# Side-chain replacements in a minibinder against a hemerythrin-like protein

A helical surface that mixes nonpolar and charged side chains poses a double problem: a binder must cover the nonpolar groups without leaving buried polar ones unpaired. The target here, a hemerythrin-like metal-binding protein from Desulfobacterales, presents such a surface. All structures and changes in binding are computed predictions, not laboratory measurements.

Target sequence: MSEKLIWLPAYQVGEPEIDLQHKKLFKMINALQSEYESGNNKTNIQNILEEMGNYLNTHFSCEEGYLKNHPNLAKHRKEHWMFVEKTMKYTRDFDANDAIFEYDILDFLKRWLVNHVLNTDIVFFRELKKQSAVKPDCKCSNQS

Starting binder: QRSLSRSTAWILAGFRYVYTLVMNGLISLDEAIEYMRELARLAGFSERFLRRALRRVIRDYRRKQRQ

Modelled complex:
Amino acid sequence: MSEKLIWLPAYQVGEPEIDLQHKKLFKMINALQSEYESGNNKTNIQNILEEMGNYLNTHFSCEEGYLKNHPNLAKHRKEHWMFVEKTMKYTRDFDANDAIFEYDILDFLKRWLVNHVLNTDIVFFRELKKQSAVKPDCKCSNQS
Amino acid sequence: QRSLSRSTAWILAGFRYVYTLVMNGLISLDEAIEYMRELARLAGFSERFLRRALRRVIRDYRRKQRQ
């Protein structure tokens, strides 16, 4: 059994709302792991996965909103899309084979989230911050 | 509490993600339709189900554009 996720300062992207959402995702993954370790209750696991799916929809769209002026947003969205595709496949496999599901999705979620935060989110938010220092004209609250 | 199909739950989450993107202006309506077709293909949903979902998204999008 691998260790639970621990939030580290190195994971901060520098946008408080996104950082809080990432922390909550870490907690949800740890809750999923605790459920596997304490009894593997299928109903509880299904409820956690459904809550995660709903929260990730909110998180991905919020993150893409912050990054809307980034020139490579389409590449970032592709990573979110690939996550959606992968989790759909894991959910179907869970229905078909409990033994394989036990740690495959948990391991995927841990590795994907940490890698995405460290190698994509941090990079994109740093690049956007450099662009903002050049004074972009487009803001969420400014229509004129 | 009778559990929903696990595939259905994640498909709904995927459709909600695309819906939120288009309603917030982050993707075009055409892009949203393409994404929803792909989600339905991955999930194995019928063309009838997909058409009903697309009609709802198009209706809601048009109503938002008029406001």
């Amino acid at each position: 059994m691998s260790e639970k996720l621990i939030w580290l300062p190195a994971y901060q992207v520098g946008e408080p709302e996104i950082d809080l959402q990432h922390k909550k995702l870490f907690k949800m993954i740890n809750a999923l792991q605790s459920e596997y370790e304490s009894g593997n209750n299928k109903t509880n696991i299904q409820n956690i996965l459904e809550e995660m799916g709903n929260y990730l929809n909110t998180h991905f769209s919020c993150e893409e909103g912050y990054l809307k002026n980034h020139p490579n947003l389409a590449k970032h969205r592709k990573e979110h899309w690939m996550f959606v595709e992968k989790t759909m496949k894991y959910t179907r496999d869970f229905d078909a084979n409990d033994a394989i599901f036990e740690y495959d999705i948990l391991d995927f979620l841990k590795r994907w989230l940490v890698n995405h935060v460290l190698n994509t989110d941090i990079v994109f938010f740093r690049e956007l911050k450099k662009q903002s220092a050049v004074k972009p004209d487009c803001k969420c609250s400014n229509q004129s | 509490q009778r559990s929903l199909s696990r595939s259905t739950a994640w498909i709904l989450a995927g459709f909600r993600y695309v819906y939120t993107l288009v309603m917030n202006g982050l993707i075009s309506l055409d892009e949203a339709i393409e994404y929803m077709r792909e989600l339905a293909r991955l999930a194995g949903f019928s063309e009838r189900f997909l058409r009903r979902a697309l009609r709802r998204v198009i209706r809601d999008y048009r109503r938002k554009q008029r406001q």

The 67-residue starting binder has no reliably modelled position on the target. Each variant is made from, and compared with, the best design so far, called the parent. Replacements always refer to the binder.

## 1. Tyr35Met

Set against the parent, Tyr35Met is indistinguishable in predicted binding. A flexible thioether replaces an aromatic ring in helix 2, but neither design docks reliably, and the parent stays.

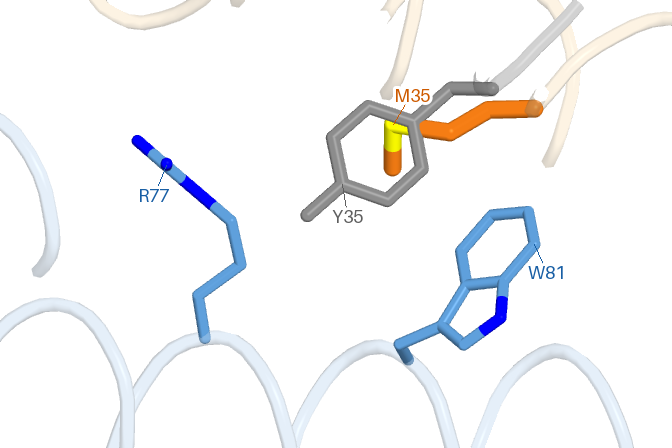
Tyr35Met with target Arg77 and Trp81, showing the old side chain in gray, the new in orange and target residues in blue. In every panel, a dashed line is a polar contact in that particular model; some don't hold up in repeat predictions, and the text doesn't count them.

## 2. Leu42Phe

Modelling suggests that Leu42Phe costs the binder affinity. Helix 2 receives a larger, stiffer side chain, but without a settled pose the cause is unclear.

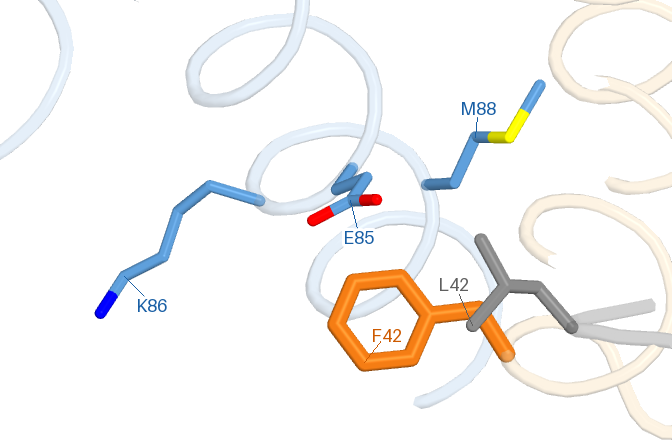
Leu42Phe with target Glu85, Lys86 and Met88.

## 3. Ser7Arg/Glu38Val

With Ser7Arg/Glu38Val, the binder is expected to grip more loosely. Helix 1 gains a positive charge and helix 2 loses a negative one; docking remains uncertain, and their effects cannot be separated.

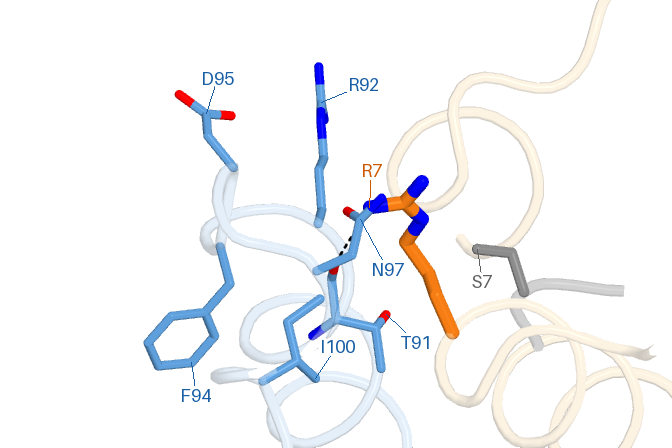
Ser7Arg with target Thr91, Arg92, Phe94 and Asp95.

## 4. Tyr35Trp

Tyr35Trp looks like a step backward in the prediction. The larger ring on helix 2 yields no dependable pose, so contacts offer no explanation.

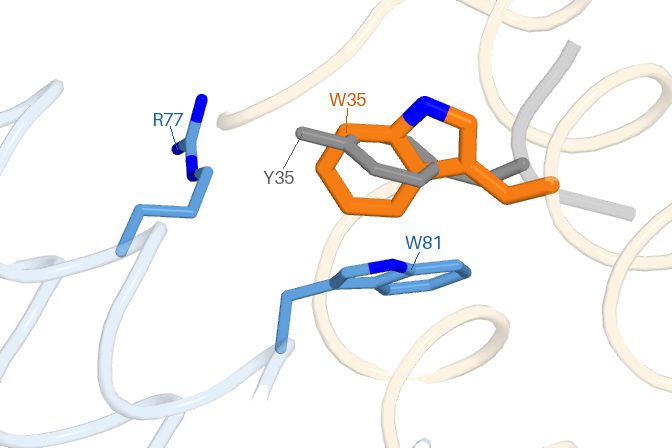
Tyr35Trp with target Arg77 and Trp81.

## 5. Leu26Glu

The model suggests that Leu26Glu loosens binding. A carboxylate replaces a nonpolar group in the loop between the helices, and the binder's placement is still unresolved.

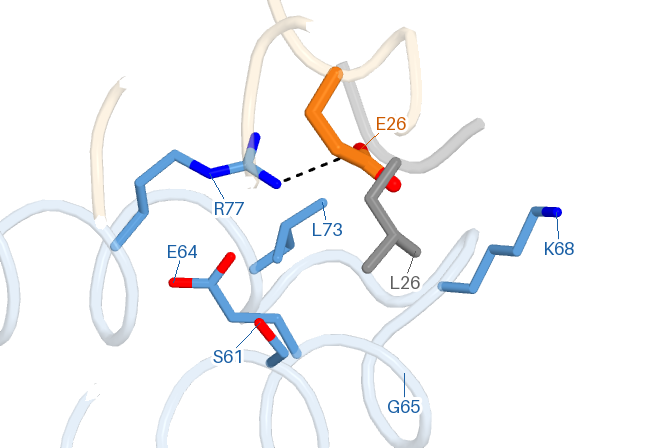
Leu26Glu with target Glu64, Lys68, Leu73 and Arg77.

## 6. Asn24Met

Compared with the parent, Asn24Met is superior in predicted binding. A credible pose emerges, with the methionine of helix 1 resting against target Ser61. Exchanging a polar amide for a pliable nonpolar chain may make this surface easier to bury. The variant becomes the parent.

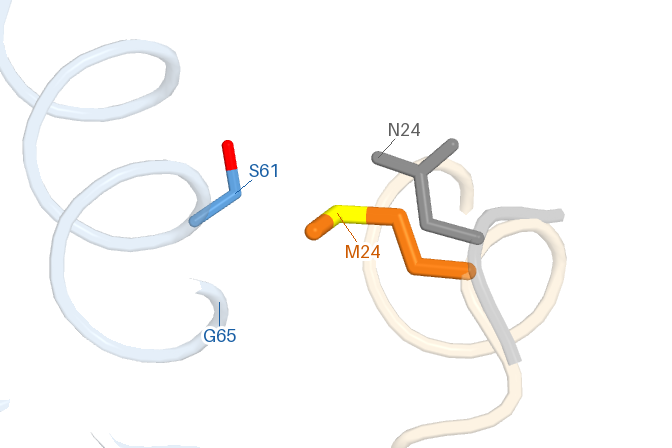
Asn24Met with target Ser61 and Gly65.

## 7. Leu21Phe

Upon Leu21Phe, the binder is predicted to lose much of its affinity. The leucine, in helix 1, lies against target Ser61 and Glu64; with phenylalanine, no reliable pose survives. The rigid ring probably fits this space poorly.

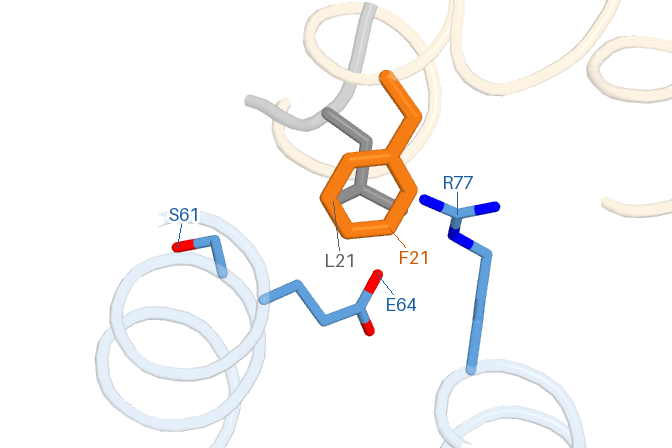
Leu21Phe, laid onto the parent's pose, with target Ser61, Glu64 and Arg77.

## 8. Gly14Trp

Once Gly14Trp is made, the binder is expected to grip far more tightly. The glycine, in the middle of helix 1, only grazes target Val84. Tryptophan reaches target Leu56, Asn57, Phe60, Phe83, Val84 and Met88 and hydrogen-bonds to Thr87. The indole apparently fills a vacant, largely nonpolar hollow while satisfying its own NH group.

Binder Arg6 and Leu39 also gain packing against target Phe94 and Val84, respectively, although the backbone of binder Leu26 loses a hydrogen bond to target Arg77. This variant is the new parent.

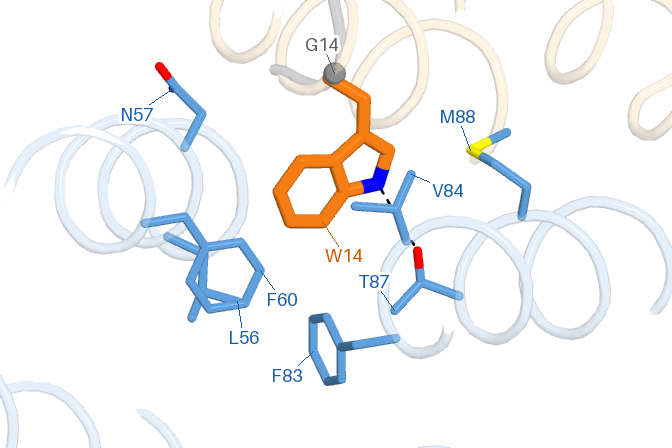
Gly14Trp with target Leu56, Phe60, Phe83, Val84, Thr87 and Met88.

## 9. Leu21Lys/Ala43Ser

Leu21Lys/Ala43Ser is a large predicted setback, and the pose dissolves. The leucine's packing on target Ser61 and Glu64 is more substantial than the helix 2 alanine's faint contact with target Met88 and Arg92. Losing the leucine is thus the likelier cause, though it is not tested alone here.

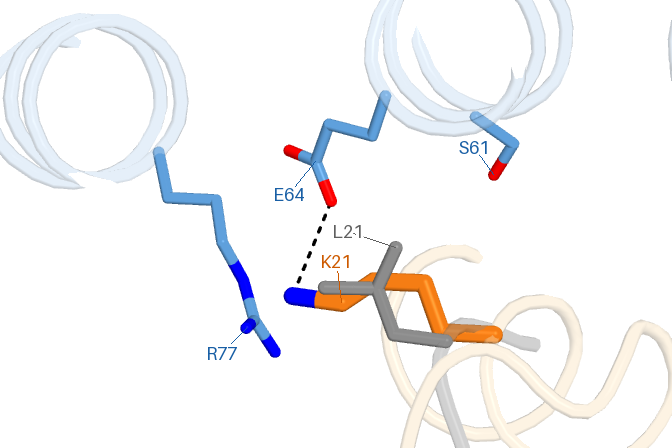
Leu21Lys with target Ser61, Glu64 and Arg77.

## 10. Leu39Pro

Modelling indicates that Leu39Pro greatly loosens binding. The leucine seats helix 2 on target Trp81, Val84, Glu85 and Met88, whereas the variant cannot be placed reliably. Proline removes that nonpolar reach and, lacking a backbone NH, may also distort the helix.

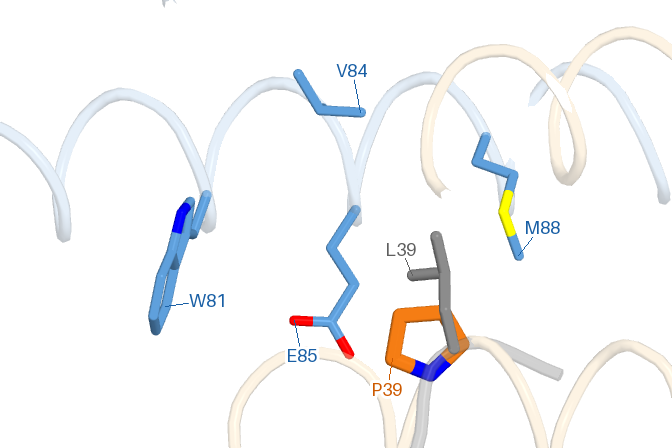
Leu39Pro with target Trp81, Val84, Glu85 and Met88.

## 11. Trp10Leu

Beside the parent, Trp10Leu is inferior in computed binding. The helix 1 tryptophan covers target Leu49, Met52, Gly53, Leu56, Thr87 and Thr91; leucine meets only Met88 and Thr91 and seems too small for the patch. Binder Trp14 also loses its hydrogen bond to target Thr87, and a new salt bridge from binder Arg6 to target Glu50 does not compensate.

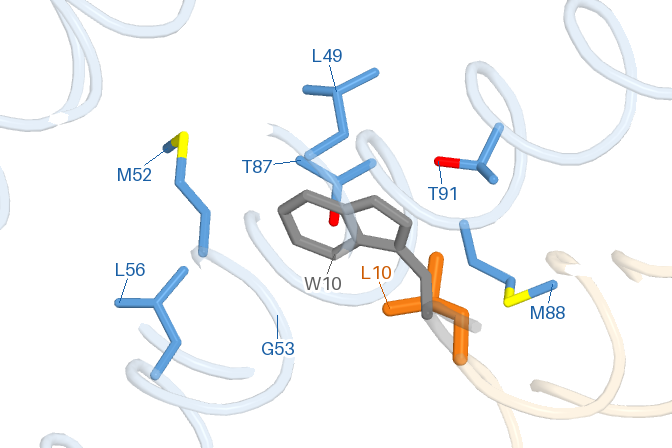
Trp10Leu with target Leu49, Met52, Leu56, Met88 and Thr91.

## 12. Leu39Val/Ala43Tyr

The model suggests a steep loss of affinity with Leu39Val/Ala43Tyr. The shorter valine keeps no steady contact where leucine lay on the target's Trp81 helix, while the tyrosine leans on target Arg92, which alanine merely brushed. The pose shifts, and binder Trp10 leaves target Leu56. Either replacement could be unseating helix 2.

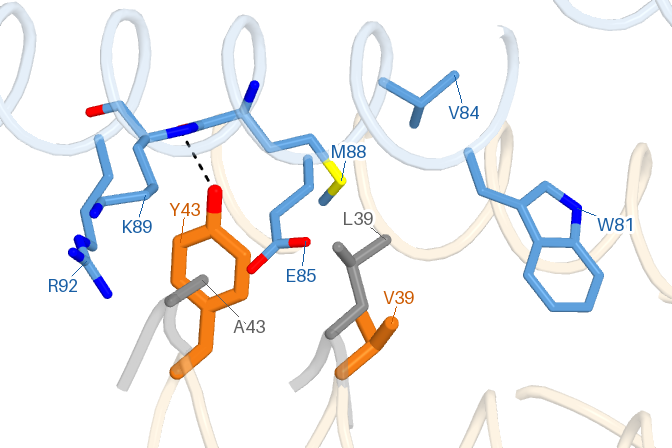
Leu39Val/Ala43Tyr with target Trp81, Val84, Met88 and Arg92.

## 13. Ile27Val/Leu39Tyr

With Ile27Val/Leu39Tyr, the predicted grip is far looser and docking becomes uncertain. The loop isoleucine that touches target Arg77 is shortened, and the leucine on target Trp81 becomes a bulky phenol. Position 39 may require leucine's particular shape, although the loop replacement could contribute.

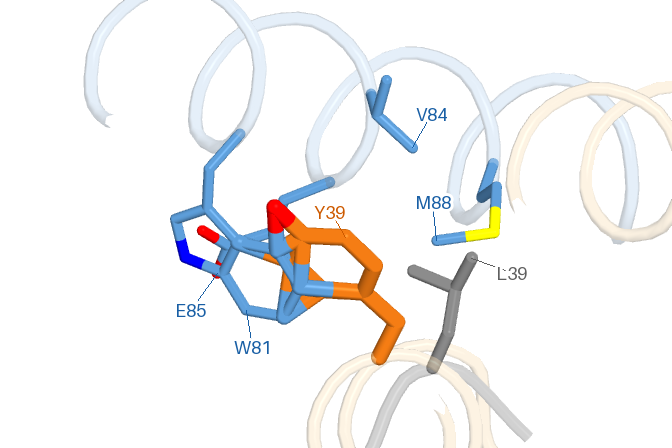
Leu39Tyr with target Trp81, Val84, Glu85 and Met88.

## 14. Leu4Phe/Ser7Lys

Leu4Phe/Ser7Lys appears a step backward in the model. Position 4, in the N-terminal loop, loses its backbone hydrogen bond to target Gln46. Lysine forms a salt bridge with target Asp95, replacing the serine's hydrogen bonds to that residue and its packing on target Thr91. Binder Trp10 and Trp14 lose contacts too, suggesting that the pair disturbs the seating of helix 1.

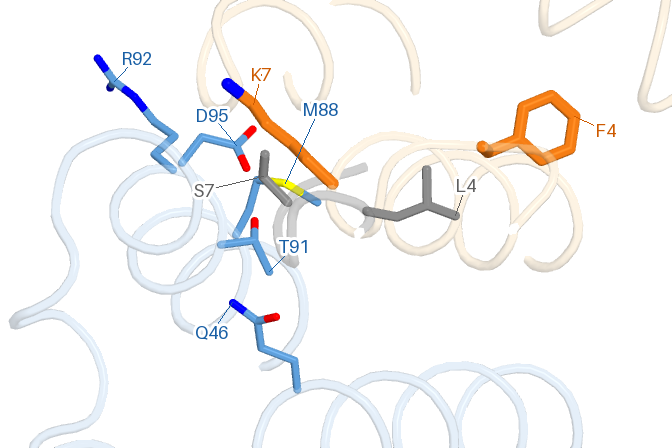
Leu4Phe/Ser7Lys with target Gln46, Thr91 and Asp95.

## 15. Ser5Glu/Leu26Glu

The modelled complex suggests that Ser5Glu/Leu26Glu weakens binding. Position 5, in the N-terminal loop, scarcely touches the target in either form. Glu26 trades leucine's packing on target Glu64 and Lys68 for a salt bridge with Arg77, while binder Ser7 loses a hydrogen bond to target Asp95. Since Leu26Glu also fares worse alone, in the starting design, this position probably prefers nonpolar character.

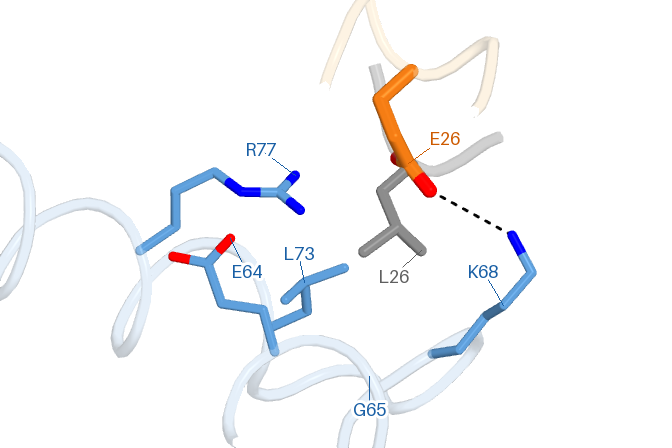
Leu26Glu with target Glu64, Lys68 and Arg77.

## 16. Tyr17Arg

Relative to the parent, Tyr17Arg is greatly inferior in predicted binding and has no trustworthy pose. The helix 1 tyrosine spans target Asn57, Phe60, Ser61, Glu64, Trp81 and Val84 and hydrogen-bonds to Glu64. Arginine could in principle pair with that carboxylate, but it presumably cannot replace the ring's broad packing.

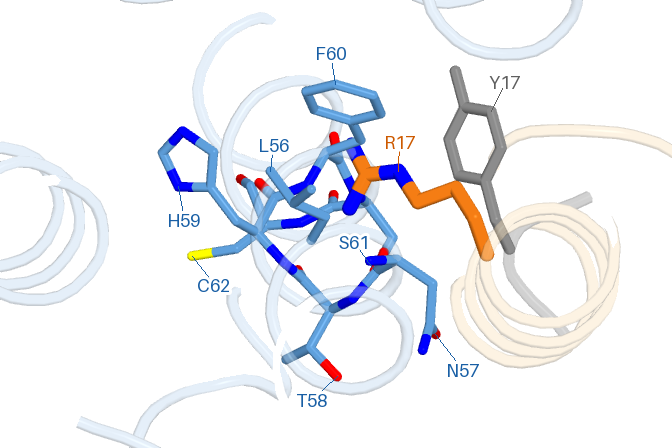
Tyr17Arg, laid onto the parent's pose, with target Asn57, Phe60 and Ser61.

## 17. Ile11Ala/Leu42Met

Upon Ile11Ala/Leu42Met, the binder gains predicted affinity. The smaller alanine in helix 1 still touches target Met88. Methionine keeps the leucine's packing on target Glu85 and backbone hydrogen bond to Arg92, and now reaches Met88 as well. Together they may fit around Met88 more comfortably, though neither can be credited alone.

Binder Trp10 gains a hydrogen bond to the backbone of target Leu49, and binder Ser7 and Ala13 gain packing. Binder Tyr17, Met24 and Leu39 lose contact with target Trp81, Ser61 and Val84, respectively. The variant becomes the parent.

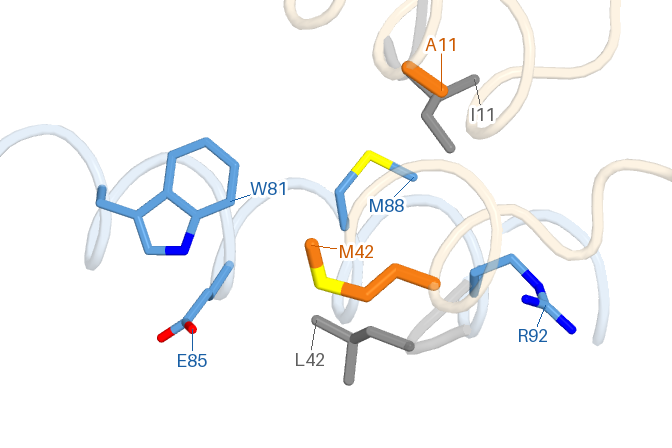
Ile11Ala/Leu42Met with target Glu85, Met88 and Arg92.

## 18. Trp10Asn

Once Trp10Asn is made, the binder is expected to hold more loosely. The indole's broad packing and its hydrogen bond to target Leu49 give way to glancing contacts with target Gly53, Met88 and Thr91. Binder Arg6 again pairs with target Glu50 while leaving Phe94. As with leucine, the smaller side chain seems unable to fill the site.

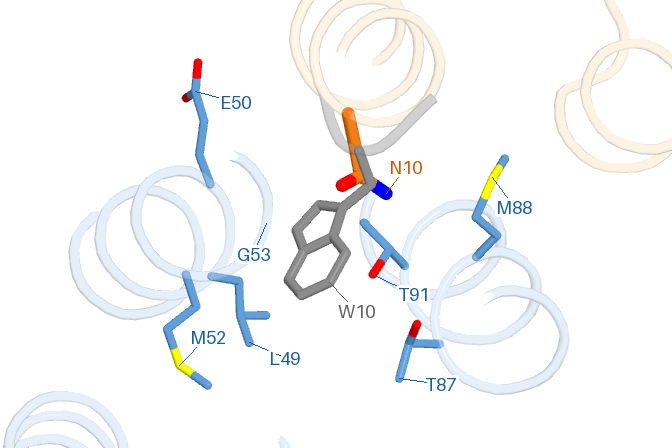
Trp10Asn with target Leu49, Met52, Gly53 and Thr91.

## The resulting design and what the target favors

The best design is variant 17, carrying Ile11Ala/Gly14Trp/Asn24Met/Leu42Met. Its interface is modelled with confidence, and its predicted binding far exceeds that of the starting binder.

Final binder: QRSLSRSTAWALAWFRYVYTLVMMGLISLDEAIEYMRELARMAGFSERFLRRALRRVIRDYRRKQRQ

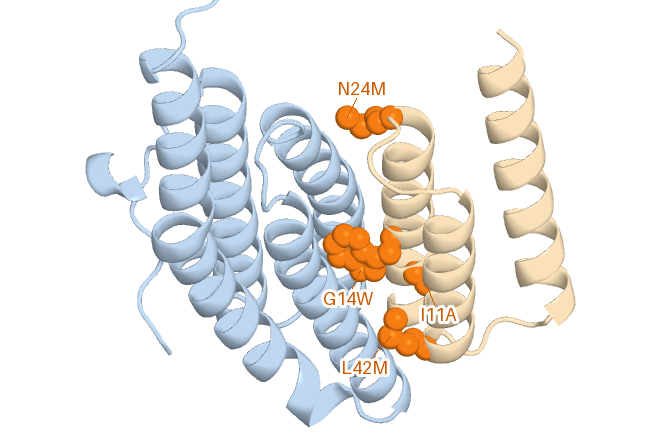
The final complex, with the target in pale blue, the binder in pale orange and the replaced side chains as orange spheres.

The predictions favor large aromatics along binder helix 1, each combining packing with a hydrogen bond: Trp10 at target Leu49, Trp14 between target Phe60 and Thr87, and Tyr17 at target Glu64. Around this core they favor leucine at binder positions 21, 26 and 39, and Ala11 with Met42 beside target Met88. Binder Met24 helps when introduced, although its contact does not persist. At the edge, binder Arg6 pairs with target Asp95 and Asp98, and the small binder Ser7 hydrogen-bonds to Asp95.

The predictions argue against shrinking the core aromatics, replacing Tyr17 with a charge, or reshaping Leu21 or Leu39. They also discourage trading packing for ion pairs: the variants that do so are all predicted to bind less well than their parents.